# Designing a minibinder against a DUF4375 protein

The target is a bacterial DUF4375 domain-containing protein, possibly a single domain of it.

Target sequence: MLTLKELIKNQKNFNESFFAEVSDKLWKIGEIEEIKNQTDEDLFLFYIAVNIIGNWKGDGWWEFICNYPQLIRYVPDTLAALKLPDMKAAFENVIKCFPENTVFEYSSTYIDTVNFLQNVRFKISDTYLNSIPADKRKEMSETLHKSIDALESLTDKRWAYDAKDDGWSDVIDFIEEKK

Starting binder sequence: SSSSEDSPFSLAGLEIAYEGARDALARGLDPDAARAAIPILEELRRIAERSGGAASRDEVSDVVHSLVPDRRQRREVFKLLHALFWAAAEELDR

A model of the two together, with the target as the first chain:
């Protein structure tokens, strides 16, 4: 089992290069459940945090949600572990916009679901999603956009590259607490 | 309910988004993002012309990543583009 304490004990600098190196090492283990099973809780939370912040820095929240559905179920606990309860609540509000039985795995159905929510004019192949009335779909999409905006407003000045520690202070603080 | 004409990534939707980016630049609203969005929307229009009248989500993502390699700028560009496409969808409804 890999542990956070062992990975950081001889590390002098906590920066994006180090975080990317550790993330790449863990990514090679396999699927997310296998990564979870081979890491202690703190290392797993660190891995999720690095992937949230790193992908947000490049593409923002919606692109992260579209491209990494397998990480979504771990985001709220990770944000709690980073001591970001308002951001956790805002993220949960975005996820609540998804249809009740959404499976957060990358699939043609998931692609249909994010398209369904992103814009009412995107064509959808999925039969269940097409059964949702057009006025309801529009309401869901409008709520999603407002929820994403609220989440982005909480995140922007915290994780941008011009913020403290190149936007990595939440990860650095987490590491320092766990040393 | 026909094909590509309904999409915000259609030629009509892309034209509305393009005018929105030009307006944002002229008013000094998010000028760096607006300036970057213009060539993206131009390339998406060319793609839509070749693809039967619309670009796909994946093509939008691919063009943005190709034309905006800087991660800091790219996040702001996606934020602006999402707003522009949302506004285009509202305009198409009128």

Every structure and effect described here is computed, and none has been confirmed by experiment.

## Trial 1

The binder's Arg71 goes to His, Phe78 to His and Asp93 to Tyr. Arg71 hydrogen-bonds to the target's Gly54 backbone and Tyr161, Phe78 rests against its Asp59 and Glu63, and Asp93 forms a salt bridge with its Arg121.

The combination is predicted to be damaging, and the starting design remains the current lead. No reliable binding arrangement emerges, perhaps because histidine lacks arginine's reach and tyrosine lacks aspartate's charge.

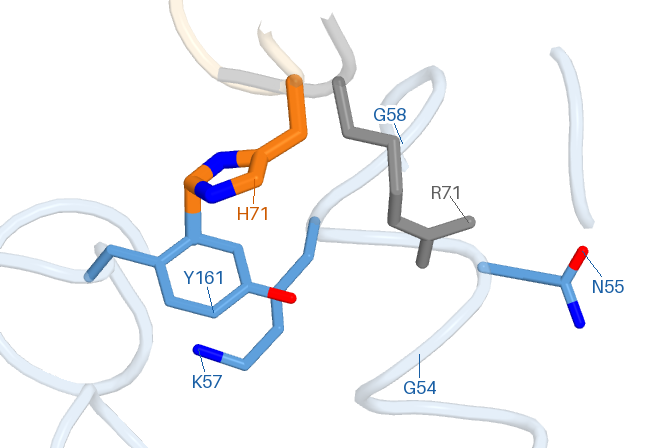
Arg71 to His near target Gly54, Gly58 and Tyr161, with the old side chain gray, the new one orange and target residues blue. Here and below, any dashes link polar atoms that lie close in one sampled model; the discussion ignores those that don't recur across predictions.

## Trial 2

Arg57 goes to Gln, Arg71 to Ile and Arg74 to Lys. Arg57 hydrogen-bonds to target Asn115 and Gln118. Arg71 reaches target Gly54 and Tyr161, while Arg74 bonds to the target's Gly58 backbone and pairs with its Asp59.

These mutations are predicted to be damaging, leaving the binder's placement uncertain. Each removes a guanidinium group, whose multiple hydrogen-bond donors may be hard to replace even with positively charged lysine.

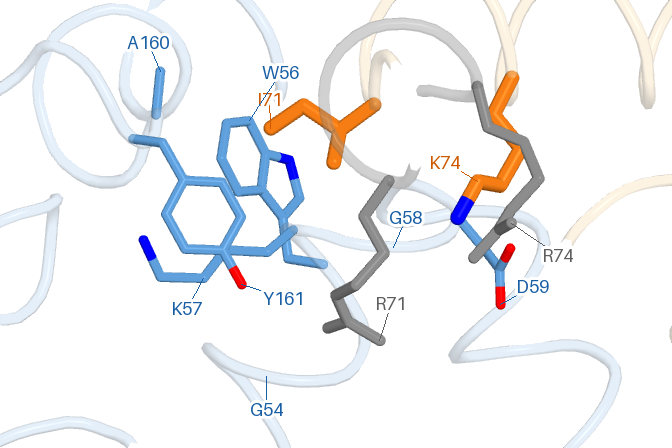
Arg71 to Ile and Arg74 to Lys near target Gly54, Gly58, Asp59 and Tyr161.

## Trial 3

Arg74 goes to Ser, Phe78 to Leu and Ala89 to Gly. The first two meet the target's acidic patch around Asp59, and Ala89 touches target Arg121.

Shortening all three is predicted to be damaging, and the complex cannot be modelled with confidence. Serine cannot form a salt bridge, and glycine may loosen the binder's fourth helix, which carries all three positions.

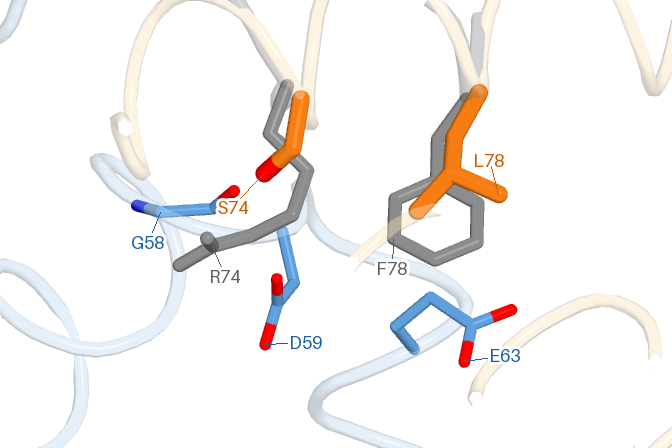
Phe78 to Leu and Arg74 to Ser near target Gly58, Asp59 and Glu63.

## Trial 4

Ser1 goes to Asn at the binder's tip, which has no lasting contact with the target.

The swap is predicted to be tolerated, with essentially no change, and is not kept. Asparagine also stays clear of the target, which probably explains the indifference.

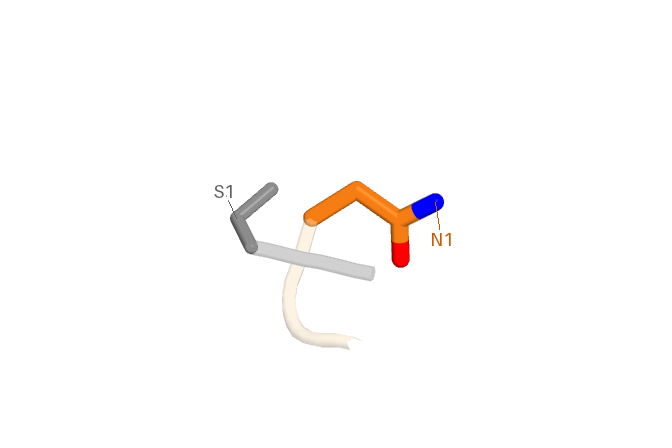
Ser1 to Asn, with no target residue close enough to draw.

## Trial 5

Ala83, on the fourth helix and without a steady target contact, goes to Lys.

This mutation is predicted to be strongly advantageous and enters the current lead. Lys83 forms a salt bridge with target Asp149, suggesting that its length and charge recruit an acid alanine could not reach. Hydrogen bonds involving backbone atoms also appear, linking binder Glu5, Arg75 and Phe85 to target Arg121, Lys57 and Asn119 respectively.

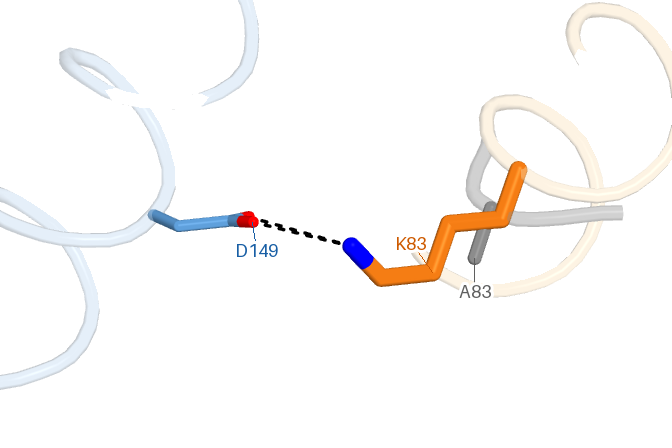
Ala83 to Lys beside target Asp149.

## Trial 6

Arg75 goes to Met, Phe85 to Asn and Asp93 to Met. Arg75 lies along the target from Trp56 to Gly60 and pairs with its Asp156. Phe85 has a backbone hydrogen bond with target Asn119, and Asp93 pairs with target Arg121.

Together they are predicted to be severely damaging, with no trustworthy complex. Methionine can sustain neither salt bridge, a plausible cause.

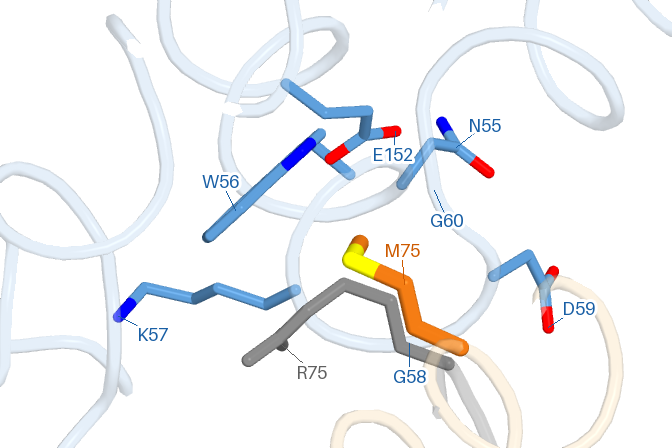
Arg75 to Met near the target stretch from Asn55 to Gly60.

## Trial 7

Asp6 goes to Asn, Phe9 to Tyr and Arg57 to Met. Asp6 grazes the target loop from Arg121 to Lys123, Phe9 leans on that loop's Phe122, and Arg57 bonds to target Asn115 and Gln118.

The set is predicted to be very damaging, and the binder finds no dependable position. Losing Arg57's hydrogen bonds may matter, though the milder substitutions cannot be excluded.

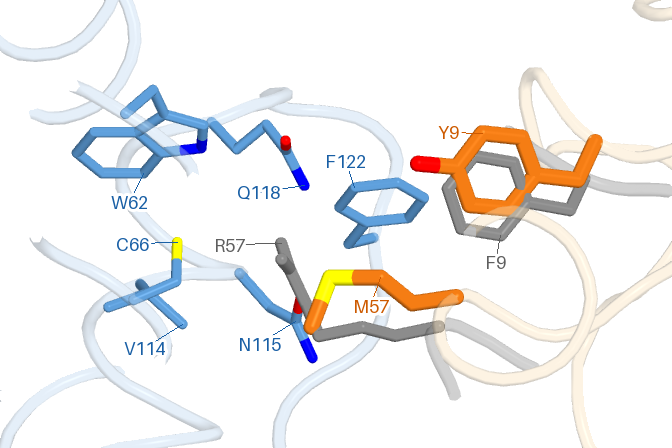
Arg57 to Met and Phe9 to Tyr near target Asn115, Gln118 and Phe122.

## Trial 8

Ser3 goes to Leu, Pro8 to Ser and Asp93 to Glu. Ser3 touches target Lys123, Pro8 sits against target Asn119, Arg121 and Phe122, and Asp93 pairs with that same arginine.

This variant is predicted to be highly damaging, and its docking is unresolved. Serine offers less nonpolar surface than proline, and glutamate may carry the charge too far out.

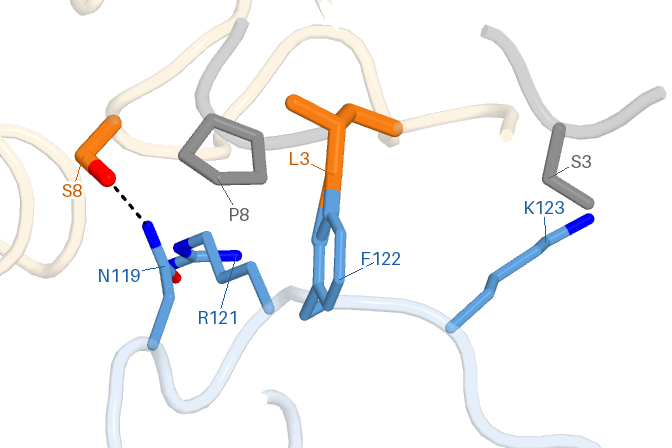
Pro8 to Ser and Ser3 to Leu near target Asn119, Arg121, Phe122 and Lys123.

## Trial 9

Leu29 goes to Glu, Phe78 to Met and Trp86 to Arg. Leu29 has no regular target contact. Phe78 covers target Asp59 and Glu63, and Trp86 lies against target Ser141, Glu142 and His145.

The changes are predicted to be severely damaging. Arg86 gains a salt bridge with target Asp149 but gives up tryptophan's packing, and Met78 retains only Glu63. Binder Arg71 and Arg74 also lose hydrogen bonds. The new charge pair apparently cannot make up for these losses.

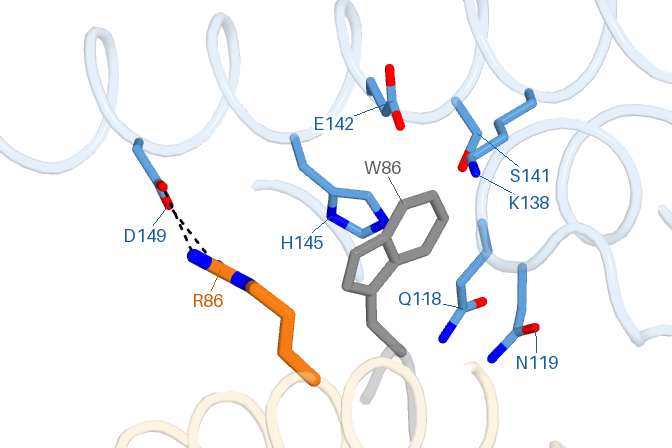
Trp86 to Arg near target Ser141, Glu142, His145 and Asp149.

## Trial 10

Pro8 goes to Ile, Ser61 to Arg and Arg72 to Glu. Pro8 meets the target loop around Phe122, Ser61 has no stable partner, and Arg72 only brushes target Lys57.

The trio is predicted to be advantageous, and all three join the current lead. Arg61 forms salt bridges with target Asp59 and Glu63 and touches Asn67. Ile8 contacts target Asn119 and Phe122, while Glu72 settles against target Tyr161, although near the like-charged Asp162. Binder Lys83 loses its salt bridge. Arginine's fit to the acidic patch is an appealing explanation, but it is not tested alone.

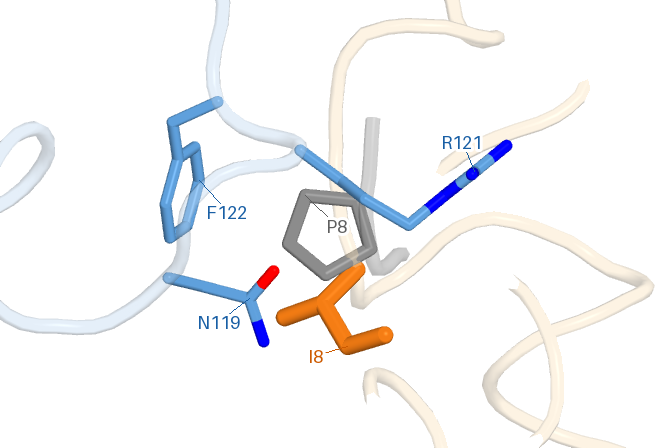
Pro8 to Ile near target Asn119, Arg121 and Phe122.

## Trial 11

Glu5 goes to Lys, Arg61 to Gln and Arg74 to Gly. Glu5 skims target Arg121. Both arginines pair with target Asp59, and Arg61 also with Glu63.

This trial is predicted to be damaging. Gln61 hydrogen-bonds to target Asn67, while Gly74 and Lys5 make only faint contact. Stripping positive charge from the binder opposite the acidic patch is the likely cost.

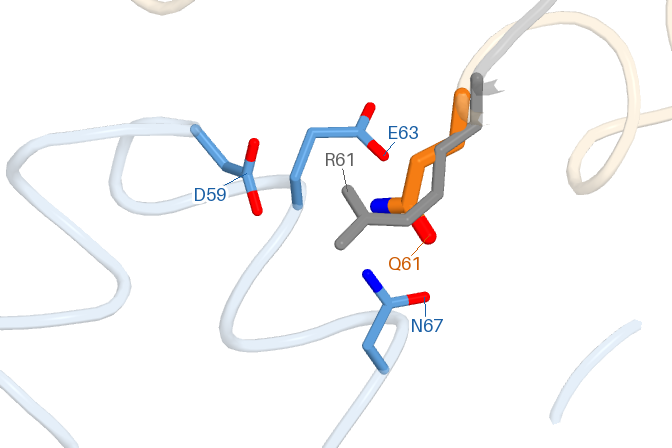
Arg61 to Gln near target Asp59, Glu63 and Asn67.

## Trial 12

Asp6 goes to Gly, Phe9 to Gln and Ala89 to Ser. Asp6 has a backbone hydrogen bond with target Lys123, Phe9 contacts target Phe122, and Ala89 lightly touches target Asn119 and Arg121.

The group is predicted to be advantageous and is carried forward. Ser89 hydrogen-bonds to Asn119 and lies against Arg121. Gly6 and Gln9 make little contact, but binder Ser7 takes over the Lys123 bond and binder Phe85 meets Phe122. The gain may come from this rearrangement as a whole.

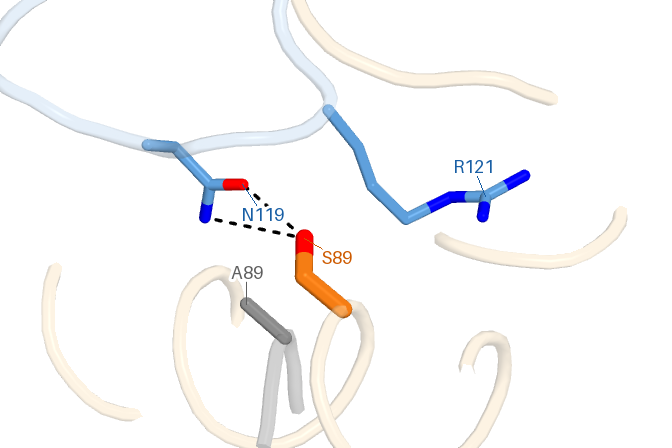
Ala89 to Ser beside target Asn119 and Arg121.

## Trial 13

Glu72 goes to Val. The glutamate now rests against target Tyr161 and hydrogen-bonds to its backbone, close to target Asp162.

Valine is predicted to be very damaging. It still touches Tyr161 but cannot make the side-chain hydrogen bond, and binder Ser7 and Phe85 lose their distant contacts. The bond seems to outweigh any repulsion from Asp162, and a branched valine may also suit the helix poorly.

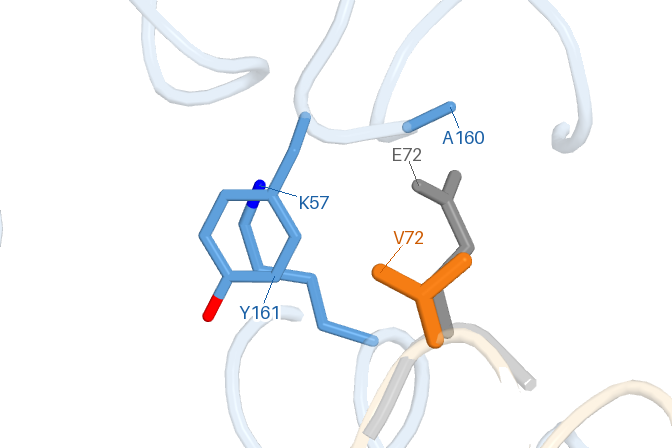
Glu72 to Val near target Lys57, Ala160 and Tyr161.

## Trial 14

Arg61 goes back to Ser and Glu72 back to Arg, while Phe78 goes to Met. Arg61 and Phe78 both engage target Asp59 and Glu63, and Glu72 bonds to target Tyr161.

The result is predicted to be severely damaging, with no convincing bound structure. The starting design accommodates Ser61 and Arg72, so Met78 may contribute, or the current lead may have come to depend on its newer contacts.

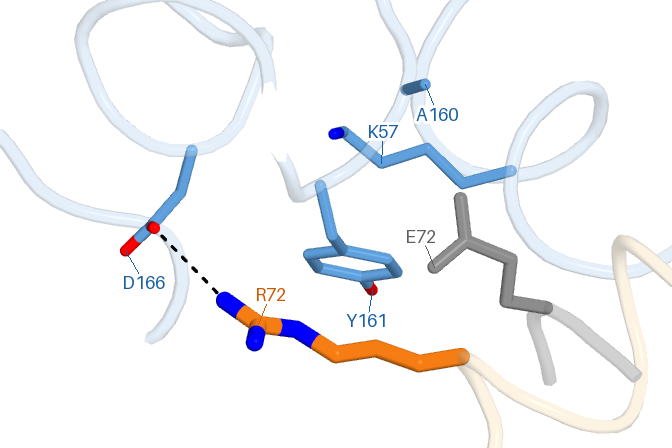
Glu72 to Arg near target Lys57, Ala160 and Tyr161.

## Trial 15

Leu29 goes to Glu, Gln73 to Leu and Glu90 to Leu. None has a persistent target contact.

These mutations are predicted to be advantageous and pass into the current lead. Only Leu90 reaches the target, lying against Lys138. Binder Lys79 gains a salt bridge with target Glu152, while the Ser89 hydrogen bond and the Phe85 contact with target Phe122 disappear. Leucine may suit the hydrocarbon stem of Lys138, but the contacts do not single out a cause.

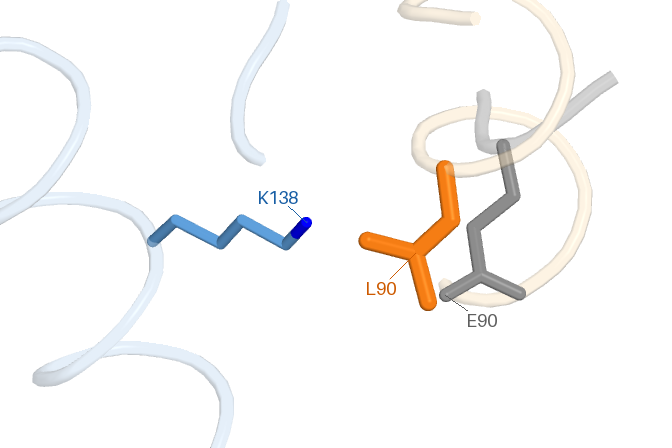
Glu90 to Leu beside target Lys138.

## Trial 16

Trp86 goes to Arg, this time alone. Its ring spans target Asn119, Val120, Ser141, Glu142 and His145.

The substitution is predicted to be strongly damaging, and no credible complex forms in the model. Consistent with trial 9, a flexible charged chain seems a poor substitute for a broad aromatic surface here.

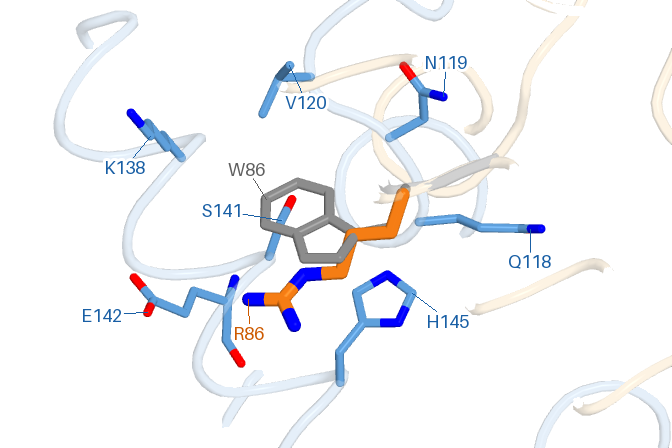
Trp86 to Arg near target Asn119, Val120, Ser141, Glu142 and His145.

## Trial 17

Ser7 goes to Ile, Phe85 to His and Asp93 to Ala. Ser7 grazes target Phe122 and Lys123, and Phe85 grazes target Asn119. Asp93 touches target Val120 and pairs with Arg121.

Combined, they are predicted to be highly damaging, and the binder's position becomes unclear. The lost salt bridge is a reasonable suspect, though Asp93 is never changed alone.

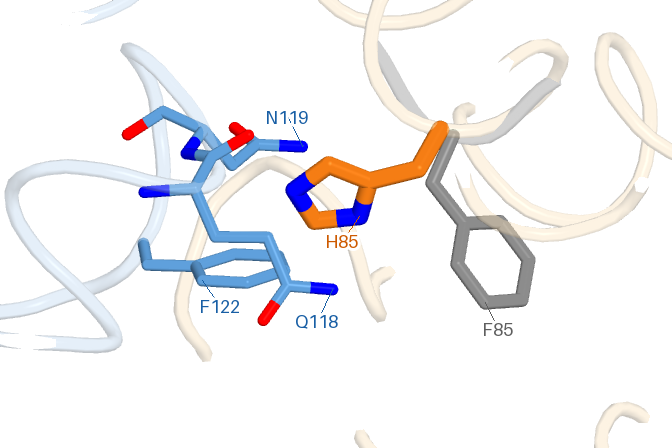
Phe85 to His near target Gln118, Asn119 and Phe122.

## Trial 18

Arg57, which hydrogen-bonds to target Gln118, goes to Glu.

Reversing this charge is predicted to be severely damaging, leaving no well-defined binding mode. Glutamate is shorter and lacks arginine's donors, and it may be repelled by the target's nearby acids. Trials 2 and 7 also fit a preference for arginine here.

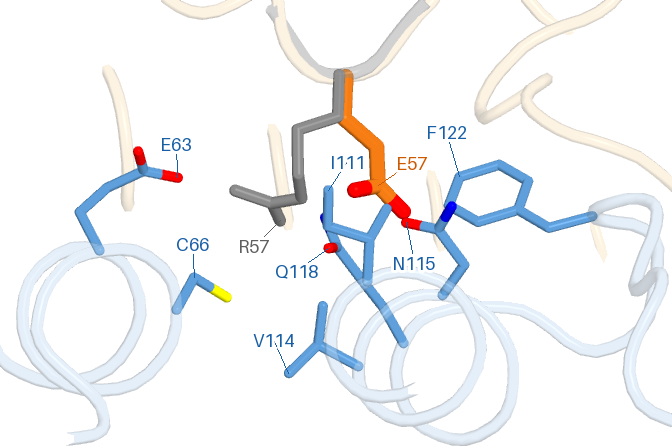
Arg57 to Glu near target Glu63, Asn115 and Gln118.

## What the predictions favor

The best design is the current lead from trial 15, whose modelled interface is confident and predicted to be far better than the starting one. It carries Gly6, Ile8, Gln9, Glu29, Arg61, Glu72, Leu73, Lys83, Ser89 and Leu90.

Final binder sequence: SSSSEGSIQSLAGLEIAYEGARDALARGEDPDAARAAIPILEELRRIAERSGGAASRDEVRDVVHSLVPDRELRREVFKLLHKLFWAASLELDR

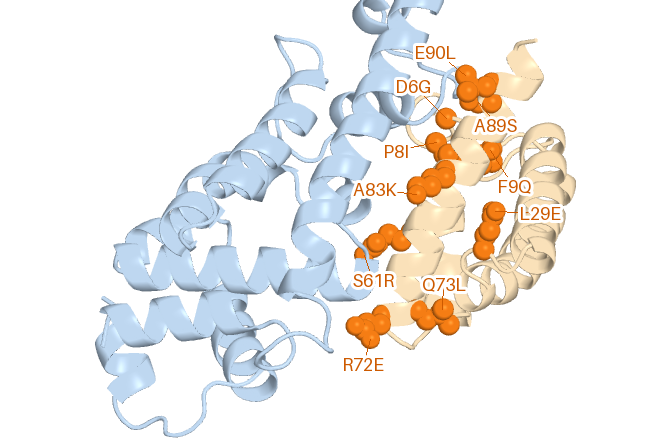
The final complex, with the target pale blue, the binder pale orange and side chains that differ from the start as orange spheres.

Single mutations give the clearest guidance. The predictions favor a large aromatic at binder position 86, arginine at 57 facing target Gln118, and a hydrogen-bond acceptor such as glutamate at 72 facing the target's Tyr161 backbone. They also favor lysine over alanine at 83, although its salt bridge does not persist.

Less directly, they favor long positive side chains along the target's acids: binder Arg61 and Arg74 toward Asp59 and Glu63, and binder Lys79 toward Glu152 and Asp156. Binder Arg71 and Arg75 grip the target backbone between Gly54 and Gly58. Binder Phe78 and His82 sit against target Glu63, binder Ile8 and Leu90 add nonpolar contact, and binder Asp93 answers target Arg121.

The changes to avoid are trading tryptophan's packing for charge, putting an acid at 57 or valine at 72, and, on the evidence of combined mutations, replacing Phe78, Asp93 or the arginines that carry the interface.